Client: The target is a transcription elongation factor from Bacteroidota, possibly just one domain of it. Its largely helical site mixes acidic side chains and lysines with exposed hydrophobic patches. How does a 76-residue minibinder satisfy the charges while covering the patches?

The target sequence is: MDKLKLKDTLIALEKHHIDEAEMKYDDFLLGNLLDKTDVIDDDDQSHHRQSIEISDQLEEQAHVHLEHFKTIQNISFTAKTVVEPGAVVSVNGRCMVIAVSKPVFTIDGRKFIGISTNAPIYKELAGKKAGESFVFNGNNFKIETVY

The starting binder is: NNEITQFLLEILRSARRKVRKLTQKLIQKIRKARKKNGKDRKKIRKKLIKKVKRILQLFRFFTKFILKIIVEINKQ

The predicted pose of the binder on its target:
Amino acid sequence: MDKLKLKDTLIALEKHHIDEAEMKYDDFLLGNLLDKTDVIDDDDQSHHRQSIEISDQLEEQAHVHLEHFKTIQNISFTAKTVVEPGAVVSVNGRCMVIAVSKPVFTIDGRKFIGISTNAPIYKELAGKKAGESFVFNGNNFKIETVY
Amino acid sequence: NNEITQFLLEILRSARRKVRKLTQKLIQKIRKARKKNGKDRKKIRKKLIKKVKRILQLFRFFTKFILKIIVEINKQ
């Protein structure tokens, strides 16, 4: 696996999520303005407050993905022998990239999940090598590969 | 380096805040125009909505541009 392709994929996912958050903000804002009926709403002030709250939530989502974007840029994705940021760890045939939290994604037919260093499972993985075991949620696991 | 990336992200965040303030002011003008009588109300609203759309579109391009620069400067 080319680890630059992994980094590029993570970056592309974050850029997509930032664009998606901005698109949702734009759609929400414009949806409130594009009502073709000019109905004077008795709740104009309530709708304004809700609009600000939703806009703040959407801006916060973009902020989260901007922080993920920054984190990924600061990680070295060179080959690793130790579980640390930038490593890919295989356990029970599942690949975990140590970077940021990400649901499953696919690169060249391989499935990955993103694991942040704040994740509980990382506390048991950190600093370990291929062949070492760890316990998580009362179950024993063995690290198959680290790269 | 990390400092350049953080600086560009802060520029992006500052621009986002300014766009939010500008669009909120334009929204208030659109709401005031809605409460007025007559055909000029529709024309003013349509013009202001078009301006909001353009500002939002330009900012989305700006975001993509800043993120692209950050990626390029970190390719080493």

Consultant: It lays two helices across the site, offering both charged and nonpolar side chains. All structures and outcomes here are computed, with no experimental support. Every edit is to the binder, and each trial builds on the best design so far.

Client: Take Asn2Thr, Arg16Asn and Ile49Val. In the first helix, Asn2 grazes target Asn74 and Arg16 forms salt bridges with target Glu22 and Glu59. In the second, Ile49 rests on target Leu33 and Leu34. Might this variant bind more poorly?

Consultant: Yes, far poorer binding is expected, and no reliable pose emerges. Asparagine lacks arginine's charge and reach, a plausible cause, though the three edits cannot be separated.

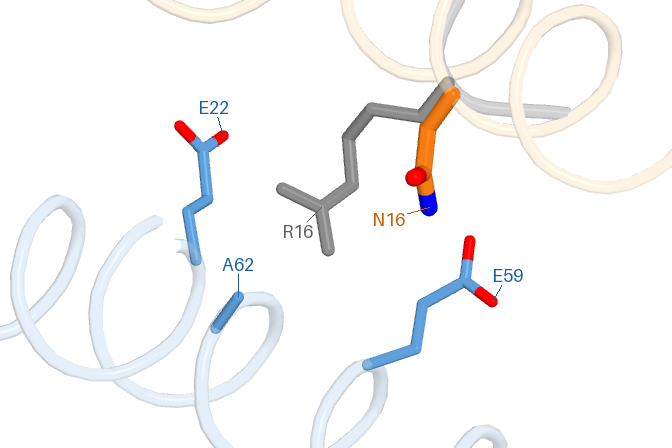
Arg16Asn overlaid on the earlier pose near target Glu22 and Glu59, with the old side chain gray, the new one orange and target residues blue. Throughout, dashed lines are the polar contacts of just the one model drawn; only those that persist from model to model count as bonds in the text.

Client: Assume Arg16Tyr, Gln24Glu and Ile70Phe. Arg16 holds those glutamates, Gln24 has no lasting partner, and second-helix Ile70 touches target Phe69 and Gln73. Is binding predicted to drop?

Consultant: Yes, steeply, with no credible pose. Both replacements of Arg16 remove a positive charge between two acids, which suggests that the charge matters.

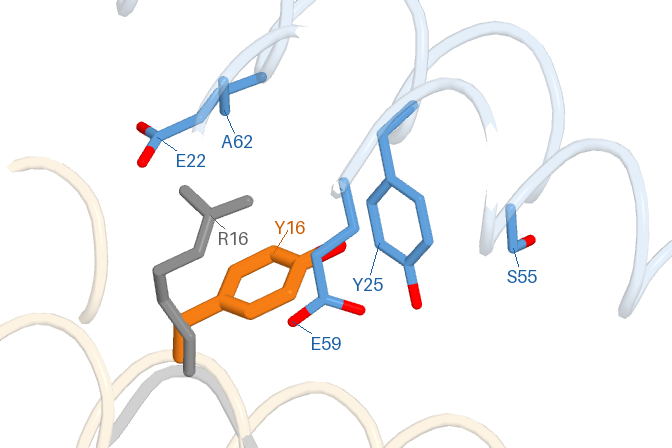
Arg16Tyr overlaid on the earlier pose near target Glu22, Tyr25 and Glu59.

Client: Consider Ile27Val and Val71Phe. First-helix Ile27 lies against target Leu29 and Leu33, and Val71, near the binder's end, against target Phe69. Which binds more tightly, this variant or the start?

Consultant: The start, by prediction. Val27 keeps both leucines, but Phe71 trades target Phe69 for Ile11, and binder Lys64 loses its salt bridge to target Asp19. The ring may be too bulky there.

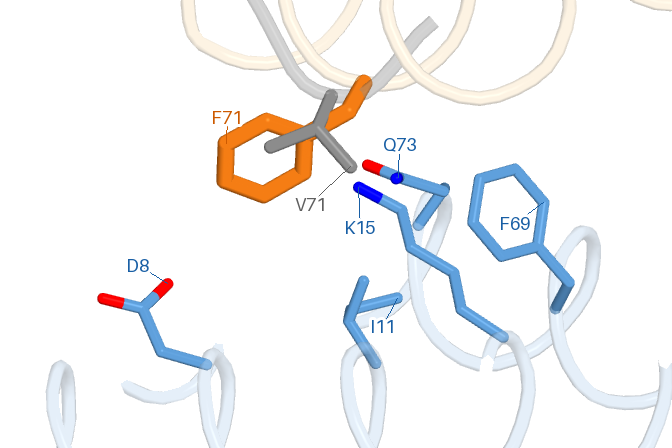
Val71Phe beside target Ile11, Lys15 and Phe69.

Client: What would you expect from Gln6Asn with Val71Ile? Gln6, early in the first helix, hydrogen-bonds to target Lys70, and Val71 touches target Phe69.

Consultant: Stronger binding, probably, so both edits carry forward. Asn6 hydrogen-bonds to target Asn74 instead, while Ile71 reaches target Ile11 and keeps Phe69. One extra carbon seems to span that hydrophobic patch, though either edit could supply the gain.

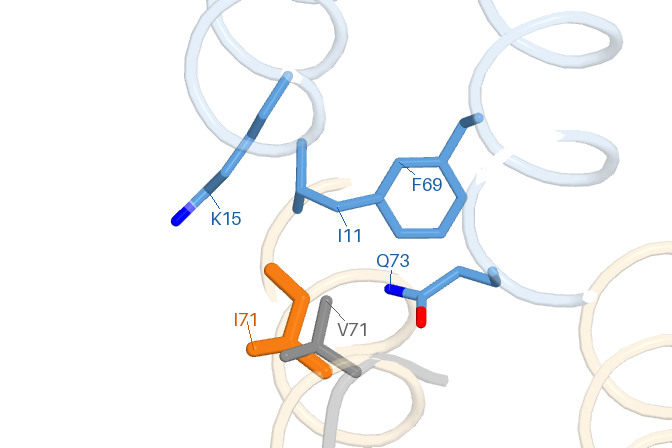
Val71Ile among target Ile11, Lys15, Phe69 and Gln73.

Client: Do Leu9Glu and Arg45Phe make a better or worse binder? First-helix Leu9 leans on target Lys70, and second-helix Arg45 pairs with target Asp38.

Consultant: A much worse one, the predictions say, without a dependable pose. Leucine probably covers the lysine's hydrocarbon stem, a job that suits a carboxylate badly. The Arg45 salt bridge is also forfeited.

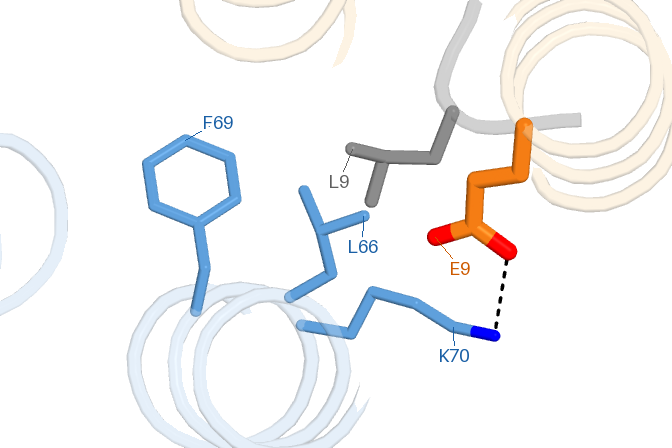
Leu9Glu near target Leu66, Phe69 and Lys70.

Client: How do Leu9Lys and Arg20Lys look? Leu9 sits on target Lys70, while first-helix Arg20 touches target Tyr25 and forms a salt bridge with Glu59.

Consultant: Poor: modelled binding deteriorates sharply, and the pose is uncertain. Position 9 may dislike either charge. Lysine at 20 stays positive but lacks arginine's flat, hydrogen-bonding head.

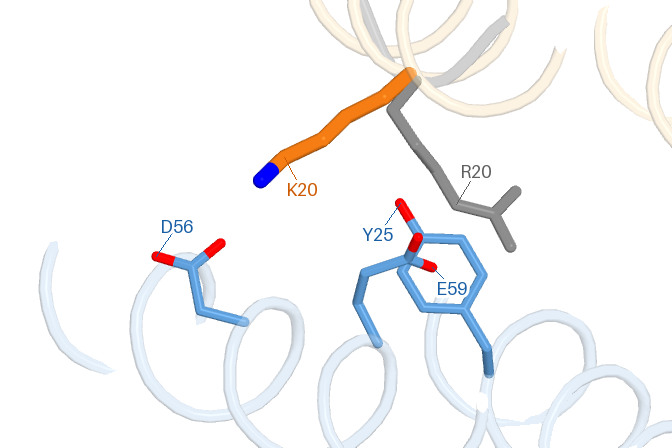
Arg20Lys overlaid on the earlier pose near target Tyr25, Asp56 and Glu59.

Client: Now Ile49Val and Arg60Gln. Ile49 covers target Leu33 and Leu34; Arg60, midway along the second helix, pairs with target Asp19 and touches Met23 and Asp26. Might binding be poorer?

Consultant: Yes, much poorer binding is expected, with no trustworthy pose. Glutamine cannot balance those aspartates, and valine offers the leucines less surface. Either could be responsible.

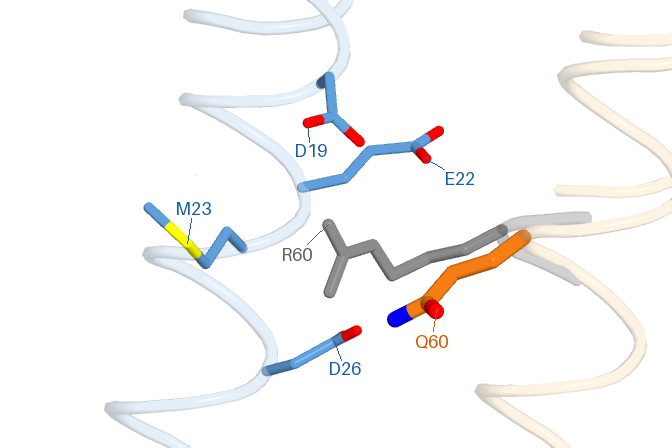
Arg60Gln overlaid on the earlier pose near target Asp19, Glu22, Met23 and Asp26.

Client: Assume Arg20Lys with Leu56Gly. Arg20 meets target Tyr25 and Glu59, and second-helix Leu56 lies across target Asp26, Leu29 and Leu30. Does predicted binding drop?

Consultant: Yes, heavily, and no pose is convincing. Glycine removes a central hydrophobic side chain and tends to loosen helices. Arg20Lys is again suspect, but never appears alone.

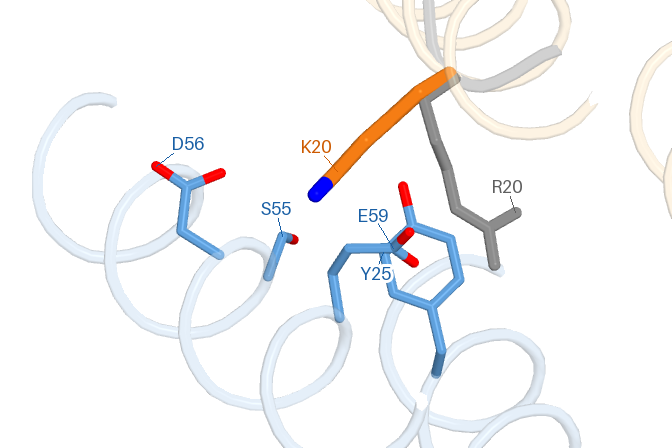
Arg20Lys overlaid on the earlier pose near target Tyr25, Ser55, Asp56 and Glu59.

Client: Compare Ile30Phe plus Lys53Met with the best design so far. First-helix Ile30 touches target Leu33, and second-helix Lys53 touches target Leu30. Which binds more tightly?

Consultant: The best design so far is predicted to. Met53 retains its leucine, but Phe30 finds no stable partner. Binder Asn6 and Arg31 also lose hydrogen bonds to target Asn74 and His48, perhaps through a small change in seating.

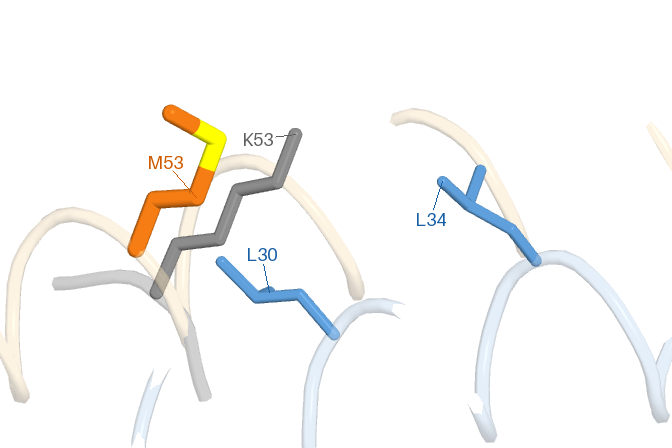
Lys53Met beside target Leu30 and Leu34.

Client: What would you expect from Ile70Leu and Ile71Val? Both isoleucines contact target Phe69, with Ile70 also on target Gln73 and Ile71 on target Ile11.

Consultant: Much weaker binding, likely. Both keep target Phe69, but Leu70 loses Gln73 and Val71 exchanges Ile11 for Lys15. Binder Asn6 loses its hydrogen bond too. Such conservative swaps suggest that this patch is sensitive to shape.

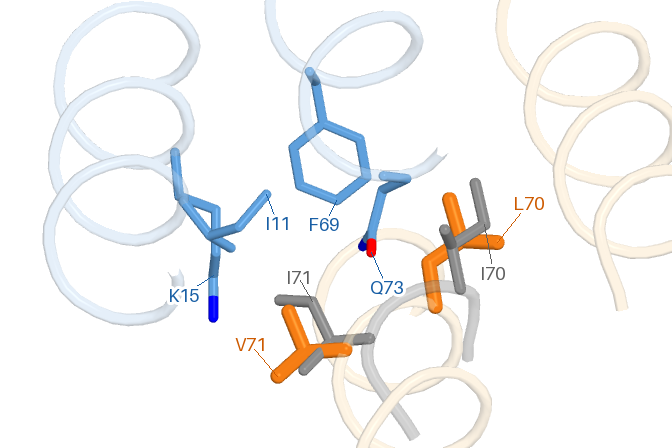
Ile70Leu and Ile71Val near target Ile11, Lys15, Phe69 and Gln73.

Client: Is the binder better or worse with Arg45His and Ile49Trp? Arg45 pairs with target Asp38, and Ile49 rests on target Leu33 and Leu34.

Consultant: Far worse in the predictions, with no reliable pose. Histidine is shorter and mostly neutral, and tryptophan may crowd the leucines. With the valine variants, this hints that position 49 needs isoleucine's size.

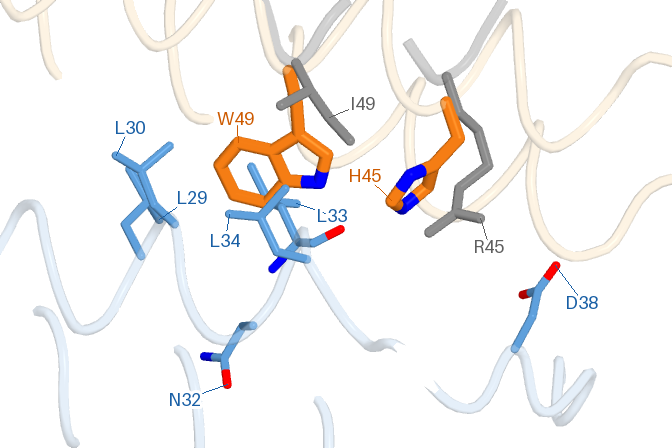
Arg45His and Ile49Trp overlaid on the earlier pose near target Leu33, Leu34 and Asp38.

Client: How do Asn2Glu, Arg13Tyr and Lys53Ala look? Asn2 now touches target Asn74, and Lys53 touches target Leu30. First-helix Arg13 pairs with target Glu67 but sits near the similarly charged Lys70.

Consultant: Promising: computed binding improves, and all three carry forward. Tyr13 lies against target His63 and Leu66 and hydrogen-bonds to Glu67. Glu2 and Ala53 keep their predecessors' partners, while binder Arg45 loses its salt bridge. Added packing and relief of repulsion may explain the gain, but tyrosine's share is not isolated.

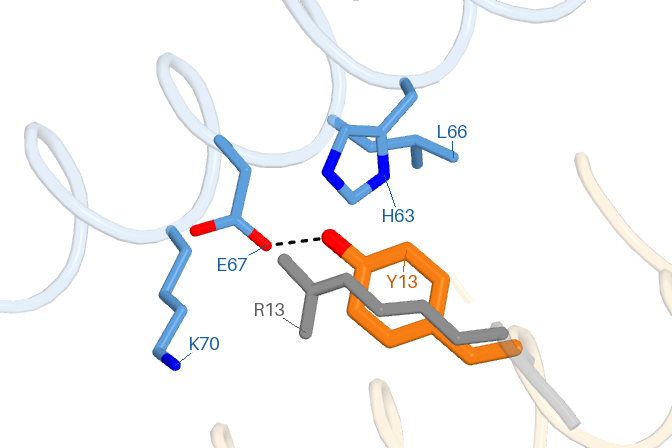
Arg13Tyr among target His63, Leu66, Glu67 and Lys70.

Client: Take Ile27Val with Arg31Phe. Ile27 covers target Leu29 and Leu33, and first-helix Arg31 hydrogen-bonds to target His48. Might this bind more poorly?

Consultant: No, similar binding is expected, and neither edit is kept. Val27 holds both leucines, and Phe31 rests against the histidine. Valine's apparent tolerance here points toward Val71Phe as the earlier problem.

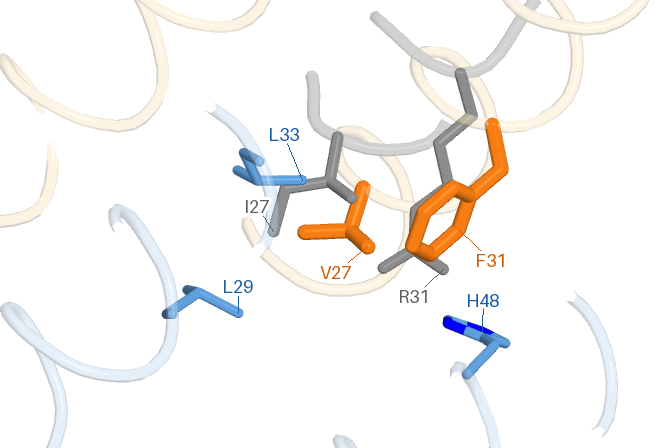
Ile27Val and Arg31Phe near target Leu29, Leu33 and His48.

Client: Assume Leu22Glu in the first helix and Lys50Ala in the second. Neither old residue has a lasting target contact. Is binding predicted to drop?

Consultant: No, it is predicted to stay level, so neither is adopted. The replacements make no lasting contact either, presumably lying outside the interface.

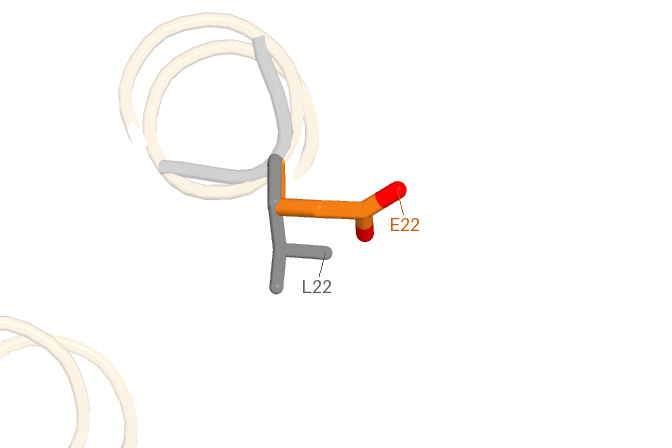
Leu22Glu, with no target residue near enough to draw.

Client: Compare Arg34Phe, Ala53Ile and Asn74Leu with the best design so far. Arg34, late in the first helix, pairs with target Asp38. Ala53 touches target Leu30, and the binder's Asn74 touches target Gln73. Which binds more tightly?

Consultant: The best design so far, by a wide predicted margin. Phe34 meets target Ile40, Ile53 keeps target Leu30, and Leu74 adds target Lys7, Ile11 and Phe69. But the binder shifts, breaking the Arg20 salt bridge and the Asn6 hydrogen bond. New hydrophobic contacts may be pulling it out of register.

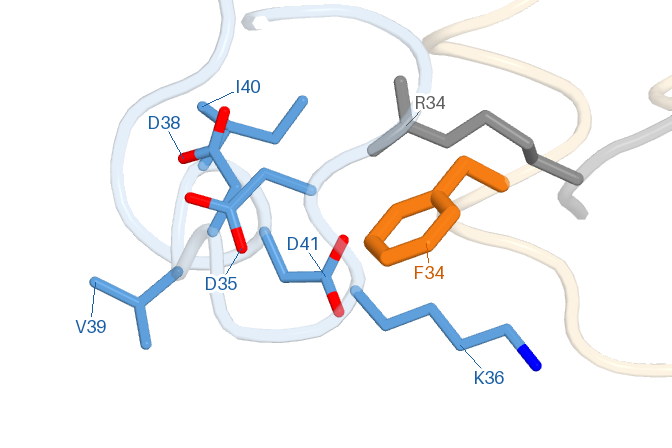
Arg34Phe beside target Lys36, Asp38 and Ile40.

Client: What would you expect from Ile30Phe with Arg34Lys? Ile30 touches target Leu33, and Arg34 pairs with target Asp38.

Consultant: Roughly unchanged predicted binding, and neither is retained. Both new residues lack steady contacts, so this edge seems forgiving. Ile30Phe alone therefore may not explain the earlier decline alongside Lys53Met.

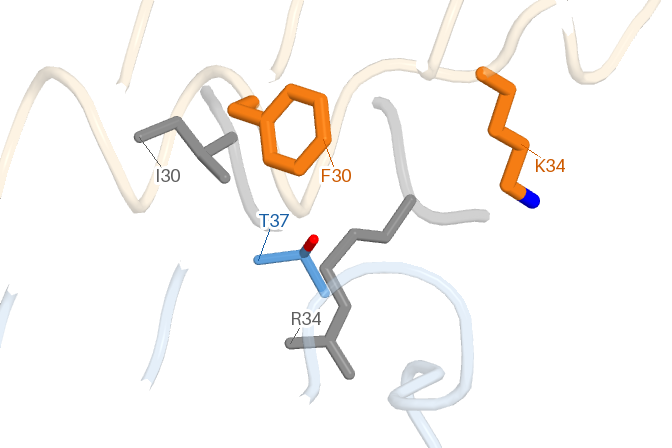
Ile30Phe and Arg34Lys near target Thr37, with the old binder overlaid on the new pose.

Client: Do Leu9Met and Arg45Val make a better or worse binder? Leu9 leans on target Lys70, and Arg45 now hydrogen-bonds to the backbone of target Leu33.

Consultant: A better one, by prediction, and both are kept. Met9 touches target Leu66 as well as Lys70. Val45 has no steady partner, but binder Arg34 picks up that backbone bond. Flexible, uncharged methionine plausibly fits better, though the credit cannot be divided. Arg45 looks dispensable, shifting earlier suspicion toward Leu9Glu and Ile49Trp.

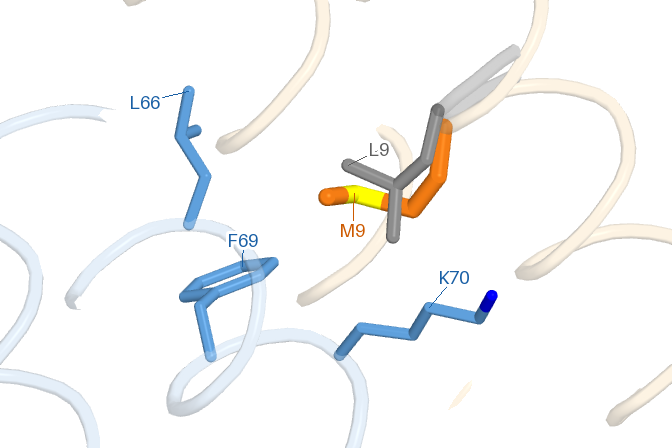
Leu9Met beside target Leu66, Phe69 and Lys70.

Client: Which design is best overall?

Consultant: That one, carrying Asn2Glu, Gln6Asn, Leu9Met, Arg13Tyr, Arg45Val, Lys53Ala and Val71Ile. It is predicted to bind far better than the start, with a confidently modelled interface.

Its sequence is: NEEITNFLMEILYSARRKVRKLTQKLIQKIRKARKKNGKDRKKIVKKLIKKVARILQLFRFFTKFILKIIIEINKQ

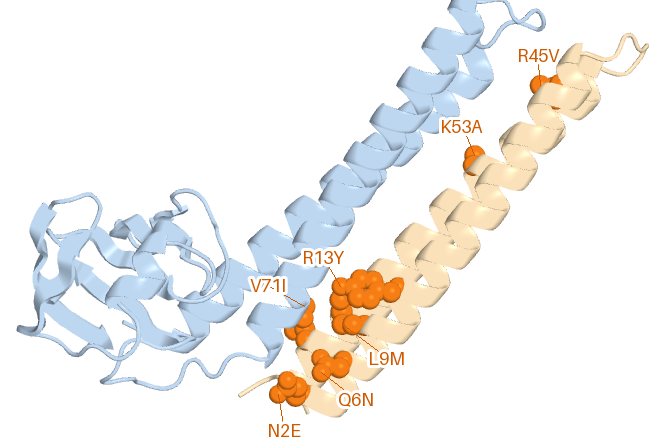
The final complex, with the target pale blue, the binder pale orange and side chains that differ from the start as orange spheres.

Client: So what does this target want from a binder?

Consultant: The predictions favor positive charge facing its central acids: binder Arg16 and Arg20 at target Glu22 and Glu59, and binder Arg60 and Lys64 around target Asp19.

On one flank, they favor medium aliphatic side chains, binder Ile49 and Leu56, over target Leu30, Leu33 and Leu34, with isoleucine or valine at binder position 27. On the other, they favor binder Leu67, Ile70 and Ile71 around target Phe69, Met9 and Tyr13 over target Leu66, and Asn6 hydrogen-bonding to target Asn74.

They argue against replacing the central arginines, charging binder position 9, putting glycine at 56, or placing large rings at 49 or 71. Because the edits come in groups, each preference is an inference, but added contacts appear to help only when the central salt bridges stay in place.